Interviewer: What is the target?

Designer: A DUF4265 domain-containing protein from Hymenobacter. The site lies mostly on its strands and mixes hydrophobic and acidic side chains.

Interviewer: The target sequence is: MNLFSDCSKEGIHTISLVYLEEIDQEYRIETVDAEYVEDGYRLISIPFFAKHLALGDVISVETEDGIHYFEDIIAKSGHSVIRLVFWNRDIIESTIQLMQDYGSRAFRYQESELVAFDIAPSVQYKTIKAFLDDGARSRSWDYEEACLGWK

The starting 70-residue minibinder is: QKEKELSFLIAKDKNGKELEYLVVINPAKAPRELRPYLRKYTVKAFDSMEEAVEVVREILGEDAEIEIIQ

Computed backbone of the complex, before any changes:
Amino acid sequence: MNLFSDCSKEGIHTISLVYLEEIDQEYRIETVDAEYVEDGYRLISIPFFAKHLALGDVISVETEDGIHYFEDIIAKSGHSVIRLVFWNRDIIESTIQLMQDYGSRAFRYQESELVAFDIAPSVQYKTIKAFLDDGARSRSWDYEEACLGWK
Amino acid sequence: QKEKELSFLIAKDKNGKELEYLVVINPAKAPRELRPYLRKYTVKAFDSMEEAVEVVREILGEDAEIEIIQ
Repeated sequence: MNLFSDCSKEGIHTISLVYLEEIDQEYRIETVDAEYVEDGYRLISIPFFAKHLALGDVISVETEDGIHYFEDIIAKSGHSVIRLVFWNRDIIESTIQLMQDYGSRAFRYQESELVAFDIAPSVQYKTIKAFLDDGARSRSWDYEEACLGWK
Repeated sequence: QKEKELSFLIAKDKNGKELEYLVVINPAKAPRELRPYLRKYTVKAFDSMEEAVEVVREILGEDAEIEIIQ
């Protein structure tokens, strides 16, 4: 704990991400948590809906009426975000375990059929991709490459 | 392009079911101008107002009363 830090920069900051939900054609806001760093805000929670952002990314914000809105990416972490929407709820927990065995971290949205996976740049994505394609082909889930860290 | 401003779409079917959209035409990204509205309105994006009306009629039926306020 740095007791001599500027208090306005301590703790967890909430960042608002405005996104277009393409199925409903509707603008929405989701929030993510970030910590203040020298050149911006580093994301410490995973986005479930906004695209092109990943855990550990450093972003700039614009503050309007006390709300921090995402502005631009300052530095990419190299992490990826993959999202699964399950057709079959019975396999969600076993799929989470397999994805974690591949080296990912799983974050489930509100006990729903939506699970976001954080994939560090050191993880072999080809193996994960093949698994995801197999499940999509068998109609177990749909998946989205919301952010690929090397792109 | 003349579709720069937000349009308000209000619709009602014969049974009193209503919807109320703030409509954005030809969106490229989440523009800054939307921020004050996103907490108050359902903000929809369409390529044209004709498309917005088609979607509303799919939800409420072909007989829905539709009013567009610009």

Designer: None of these binders has been made or assayed; structures and outcomes alike are computed.

Interviewer: What would you expect from P31E/R32K/F46Y in the binder?

Designer: Pro31 grazes target Tyr27, Arg32 in helix 1 forms a salt bridge with target Glu62, and Phe46 rests against target Gln25. Expect much weaker binding. Glu31 reaches target Val18 and Lys32 keeps the bridge, but packing against Glu62 and Gln25 is lost, which may explain the drop.

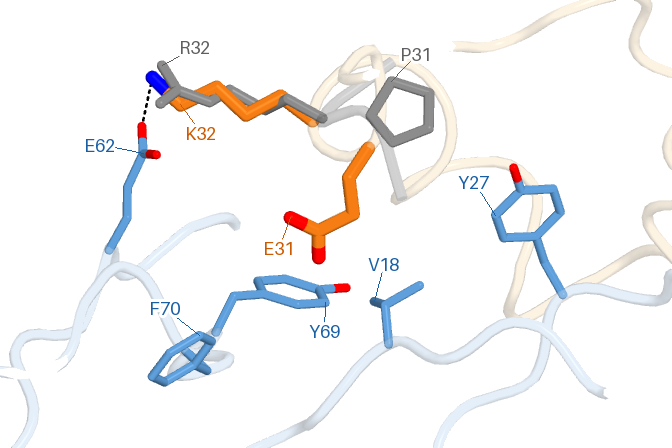
R32K and P31E, with old side chains gray and new ones orange, near target Val18, Tyr27 and Glu62 in blue. The close-ups each come from a single predicted structure, whose polar contacts are dashed; the text goes by what most predictions agree on, which may be fewer bonds.

Interviewer: Suppose someone swaps in V24A/L34N. Is that an upgrade?

Designer: Val24 in strand 2 has no steady target contact, while Leu34 in helix 1 leans on target Tyr27. No, a large predicted downgrade. No reliable binding arrangement emerges. Shrinking one hydrophobic residue and making another polar may undermine the binder's own packing.

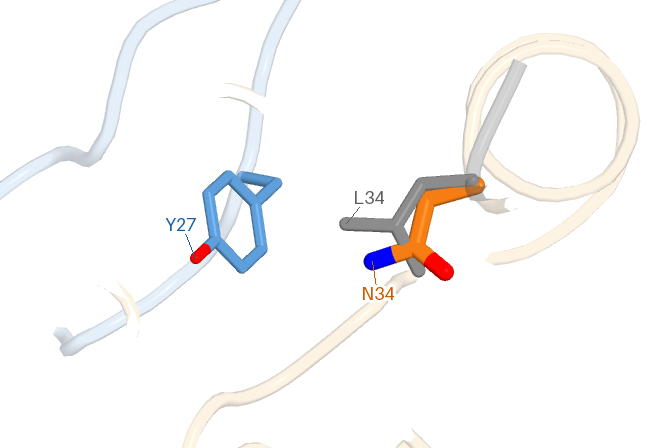
L34N beside target Tyr27.

Interviewer: Up, down or flat for L34F/L38V?

Designer: Leu34 touches target Tyr27, and loop residue Leu38 covers target Val18, Tyr27 and Ile29. Predicted binding is about flat, so the start remains the running best. Phe34 still meets Tyr27, and Val38 touches target Tyr27, Arg28 and Ile29. This patch seems to accept other hydrophobic shapes.

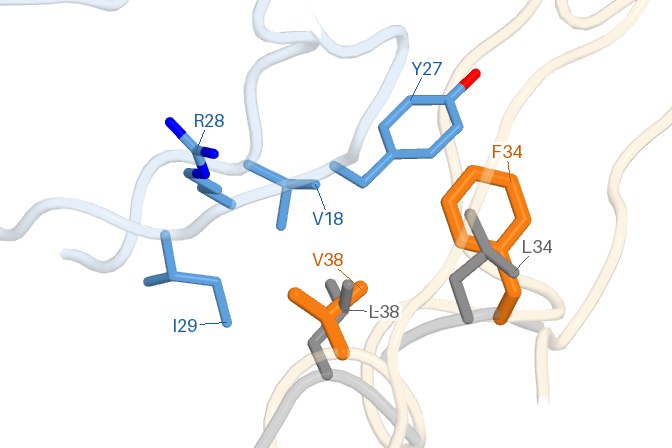
L38V and L34F with target Val18, Tyr27, Arg28 and Ile29.

Interviewer: What should I expect from K29P/R35H?

Designer: Lys29's loop backbone hydrogen-bonds to target Tyr27. Arg35 in helix 1 bridges target Glu62 and Glu64 and lies against Tyr69. Expect far weaker binding, with the binder's placement uncertain. Proline restricts the backbone and histidine is shorter and mostly neutral, so either could be responsible.

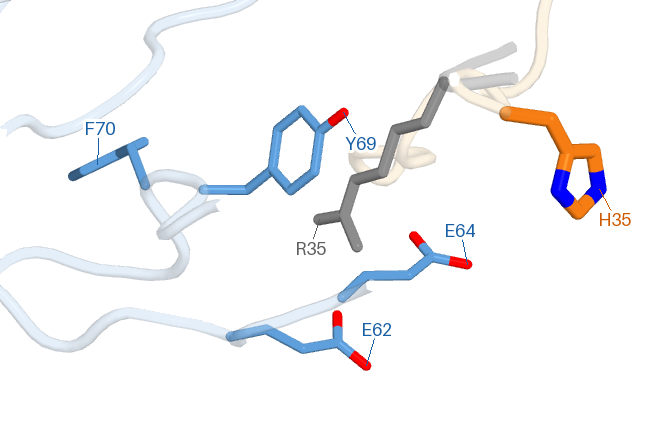
R35H overlaid on the earlier design's pose, near target Glu62, Glu64 and Tyr69.

Interviewer: Would R39G/V43I be an upgrade?

Designer: Loop residue Arg39 hydrogen-bonds to target Tyr69. Val43 in strand 3 pairs backbones with target Tyr27 and also packs against it. Yes, a predicted upgrade, and the new running best. Gly39 has no steady contact, while Ile43 keeps both interactions. Isoleucine may fill the space better, or glycine may relax the loop; the contacts don't settle it.

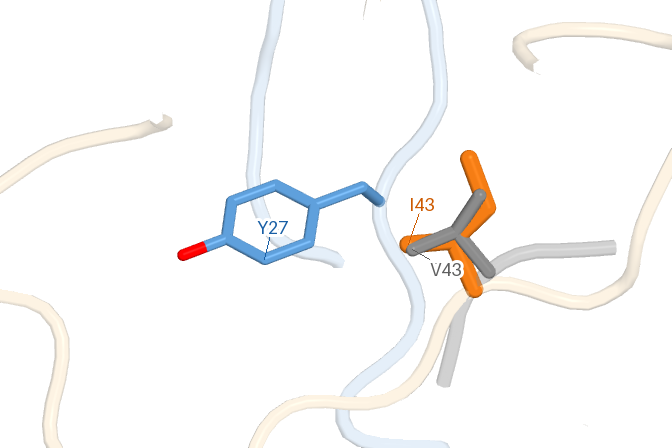
V43I beside target Tyr27.

Interviewer: With those carried forward, is R32Q/R35Q/I43L up, down or flat?

Designer: The arginines engage target Glu62 and Glu64 between them, and Ile43 sits on target Tyr27. Sharply down in the prediction, with no convincing complex. Glutamine can hydrogen-bond but has no charge to offer those acids, a plausible cause, though Leu43 could contribute.

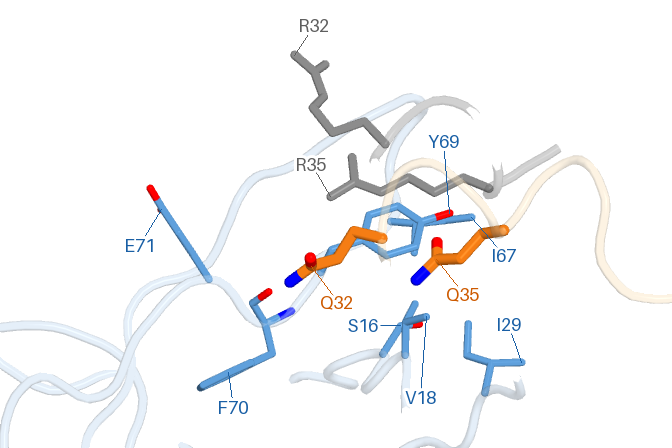
R35Q and R32Q overlaid on the earlier design's pose, with target residues including Val18, Tyr69 and Glu71.

Interviewer: What would you expect of P31R/R35A?

Designer: Pro31 only brushes target Tyr27, whereas Arg35 holds target Glu62, Glu64 and Tyr69. Expect much weaker binding. The binder finds no dependable position. Alanine removes both reach and charge, and an arginine in the nearby loop apparently cannot compensate.

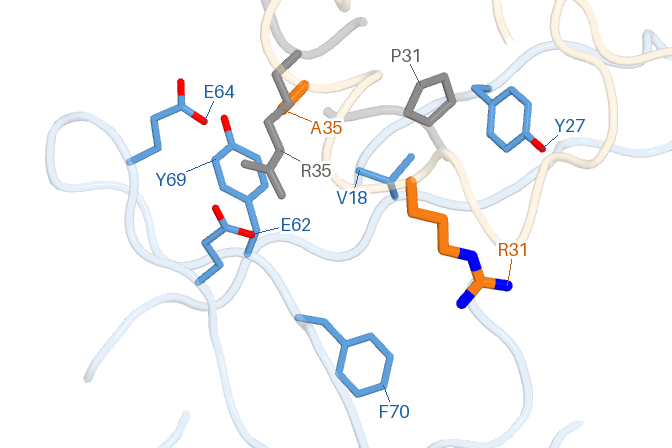
R35A and P31R near target Tyr27, Glu62, Glu64 and Tyr69.

Interviewer: Suppose R35L/I43L goes in. An upgrade?

Designer: Arg35 pairs with the two target glutamates, and Ile43 with target Tyr27. No, a steep computed downgrade. Leu43 keeps the Tyr27 interactions, and Leu35 touches target Glu62 and Tyr69 without the salt bridges. That suggests packing cannot replace charge there, although binder Leu38 also slips off Tyr27.

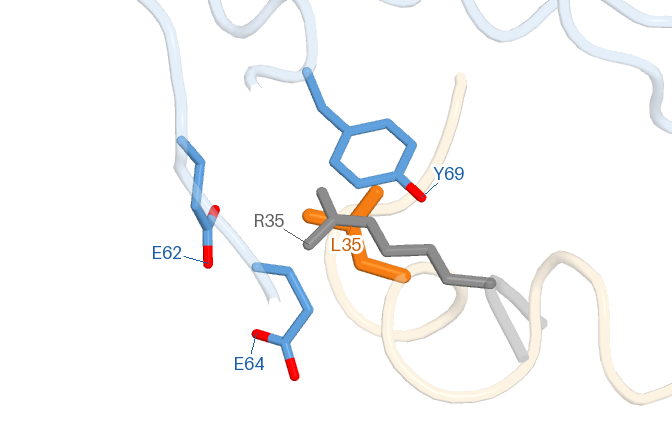
R35L with target Glu62, Glu64 and Tyr69.

Interviewer: Up, down or flat for V24L/A30L/A45V?

Designer: In the running best, Val24 and loop residue Ala30 both touch target Tyr27. Ala45 in strand 3 touches target Leu20 and Tyr27 and pairs backbones with Gln25. Up, as modelled, making this the running best. Leu24 and Val45 keep those contacts, while Leu30 adds target Val18 and a backbone hydrogen bond to Tyr27. Binder Leu34 and Lys44 lose some packing. The larger side chains probably enclose Tyr27 more snugly, but none can be credited alone.

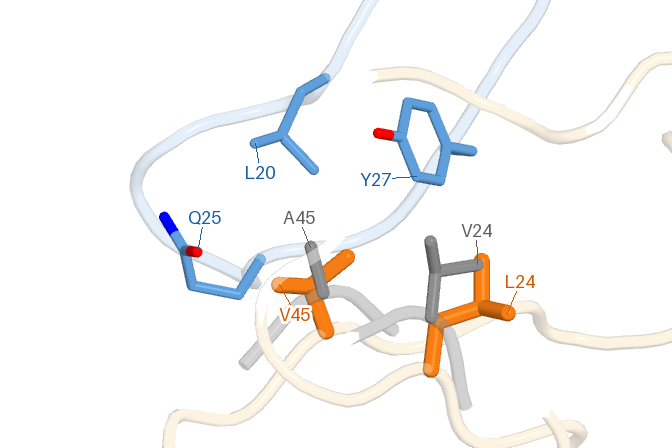
A45V and V24L with target Leu20, Gln25 and Tyr27.

Interviewer: On that background, what would you expect from L24I/R32E/I43M?

Designer: Leu24 and Ile43 contact target Tyr27, and Arg32 bridges to target Glu62. Expect far weaker binding, with no trustworthy docked structure. Binder Glu32 would likely repel Glu62, and the other changes may disturb the fit around Tyr27.

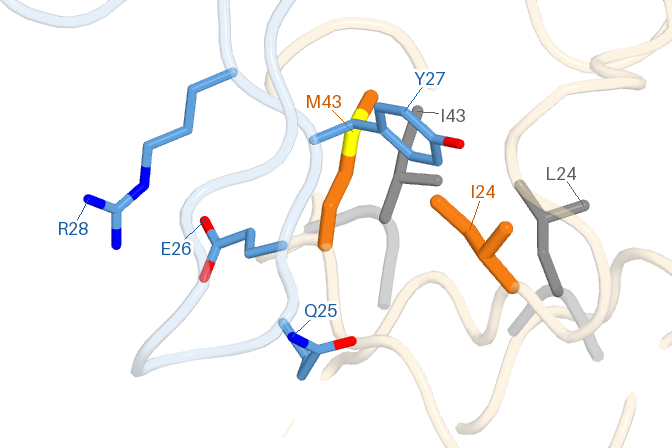
I43M and L24I overlaid on the earlier design's pose, beside target Gln25, Glu26, Tyr27 and Arg28.

Interviewer: Is R35E/K44Q an upgrade?

Designer: Arg35 bridges target Glu62 and Glu64. Lys44 in strand 3 bridges to target Glu26 and hydrogen-bonds to the backbone of target Asp24. No, a major predicted downgrade, and the complex is unresolved. Reversing one positive charge and removing another probably suits this acidic surface poorly.

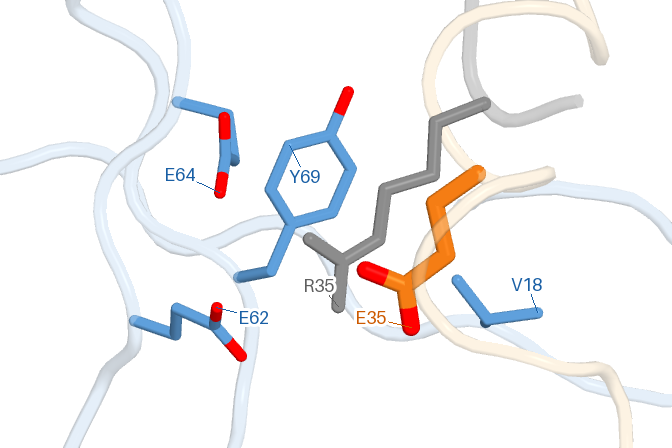
R35E near target Val18, Glu62, Glu64 and Tyr69.

Interviewer: Does L30M/R32N/I43F come out up, down or flat?

Designer: Leu30 covers target Val18 and Tyr27, Arg32 pairs with target Glu62, and Ile43 lies on Tyr27. Well down, by prediction. Met30 preserves its contacts, but Asn32 offers Glu62 only a hydrogen bond. Phe43 keeps the backbone pairing and loses the packing, perhaps because its ring is too bulky. Either loss could matter.

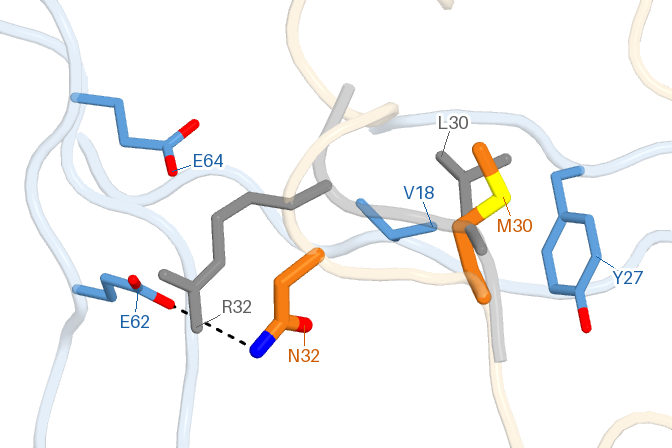
L30M and R32N with target Val18, Tyr27, Glu62 and Glu64.

Interviewer: What would R32Y/R35K/L38V do?

Designer: The arginines face target Glu62 and Glu64, while Leu38 spans target Val18, Tyr27, Arg28 and Ile29. Expect much weaker binding. Val38 retains those partners, and Tyr32 touches Glu62 and hydrogen-bonds to Glu64. Lys35 meets only target Tyr69, so neither helix position makes a salt bridge. Positive charge may be insufficient without arginine's reach and broad hydrogen-bonding tip.

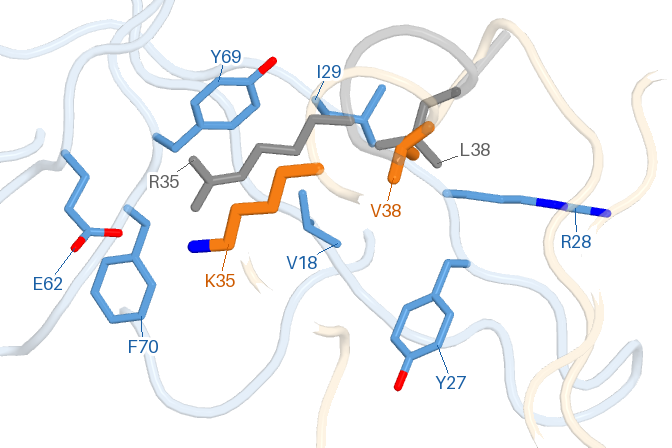
L38V and R35K with target residues including Tyr27, Ile29, Glu62 and Tyr69.

Interviewer: Suppose someone swaps in K44R/V45L. An upgrade?

Designer: Lys44 engages target Asp24 and Glu26, and Val45 touches target Leu20 and Tyr27. No, a large modelled downgrade. Arg44 touches both partners but loses the salt bridge. Leu45 keeps Leu20 and loses Tyr27, as do binder Pro27's packing and Leu30's hydrogen bond. The longer side chains may nudge the binder out of its close fit.

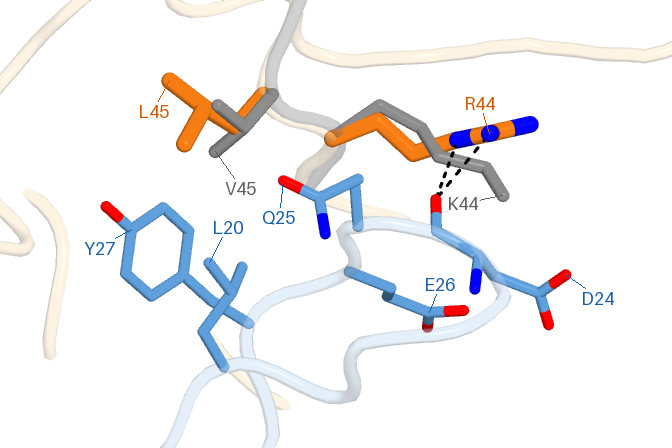
K44R and V45L with target Leu20, Asp24, Glu26 and Tyr27.

Interviewer: Up, down or flat for L30V/K44L/V45A?

Designer: Leu30 and Val45 both contact target Tyr27, and Lys44 bridges to target Glu26. Far down in computed binding, with no credible placement. Less hydrophobic bulk and the missing charge could both play a part.

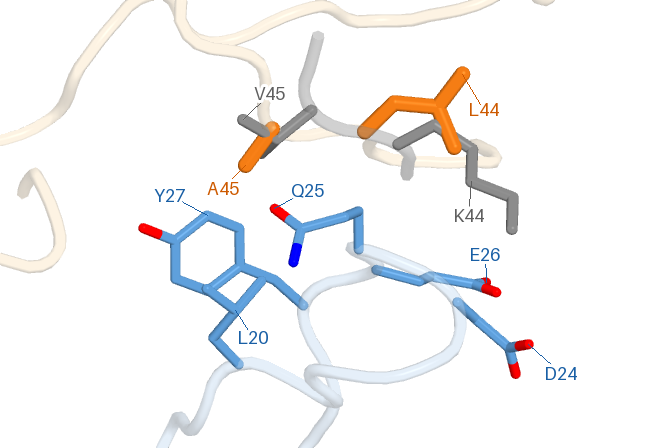
V45A and K44L near target Leu20, Asp24, Glu26 and Tyr27.

Interviewer: What would you expect from Y21E/L30A/V45A?

Designer: Tyr21 in strand 2 makes no lasting target contact. Leu30 and Val45 cover target Val18, Leu20 and Tyr27 between them. Expect much weaker binding, and the docking is unclear. Earlier running bests have both alanines, so their return seems an incomplete explanation. Glu21 may unsettle the fold, or the alanines may fit poorly with binder Leu24.

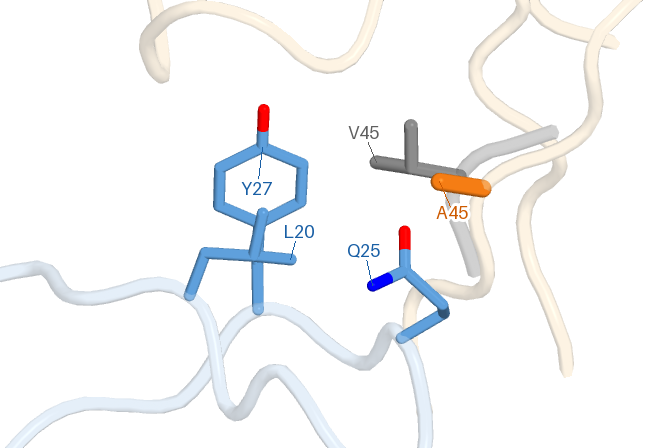
V45A with target Leu20, Gln25 and Tyr27.

Interviewer: Would K29I/R32H/R35F be an upgrade?

Designer: Lys29 now just skims target Tyr27, while the arginines hold target Glu62 and Glu64. No, a severe predicted downgrade, without a well-defined complex. Neither ring is likely to replace arginine's salt bridges, though Ile29's share is unknown.

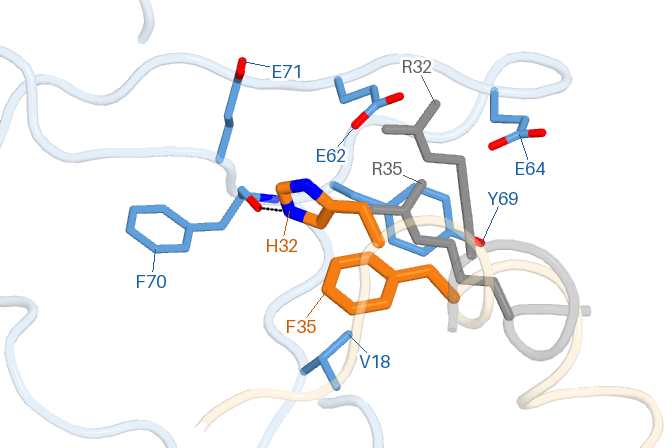
R35F and R32H near target Glu62, Glu64, Tyr69 and Glu71.

Interviewer: Which design comes out best overall?

Designer: The one carrying R39G/V43I and V24L/A30L/A45V. It is predicted to bind better than the start, with a confidently modelled interface.

Its sequence is: QKEKELSFLIAKDKNGKELEYLVLINPAKLPRELRPYLGKYTIKVFDSMEEAVEVVREILGEDAEIEIIQ

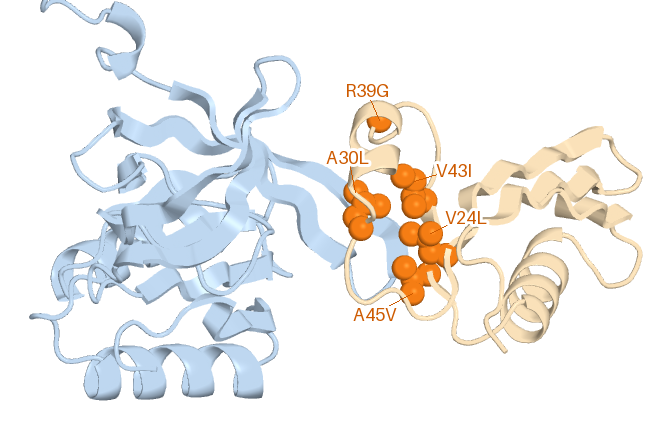
The whole final complex, with the target pale blue, the binder pale orange and side chains that differ from the start as orange spheres.

Interviewer: So what does this target want from a binder?

Designer: The predictions favor a hydrophobic enclosure around target Tyr27, built from binder Leu24, Pro27, Leu30, Leu38, Ile43 and Val45 and extending onto target Val18, Leu20 and Ile29. Binder positions 43 and 45 also pair backbones with target Tyr27 and Gln25. Isoleucine and valine, which branch close to the backbone and suit strands, are favored there. Positions 34 and 38 appear to allow some hydrophobic variation.

They also favor positive side chains that reach the target's acids: binder Arg32 for Glu62, Arg35 for Glu62 and Glu64, and Lys44 for Glu26. Every variant replacing one of these fares far worse, even when the charge is kept.

The predictions therefore argue against replacing those charged residues, thinning the hydrophobic enclosure, or putting leucine, methionine or phenylalanine at 43 or leucine at 45. Since every variant combines changes, each single-position preference remains an inference.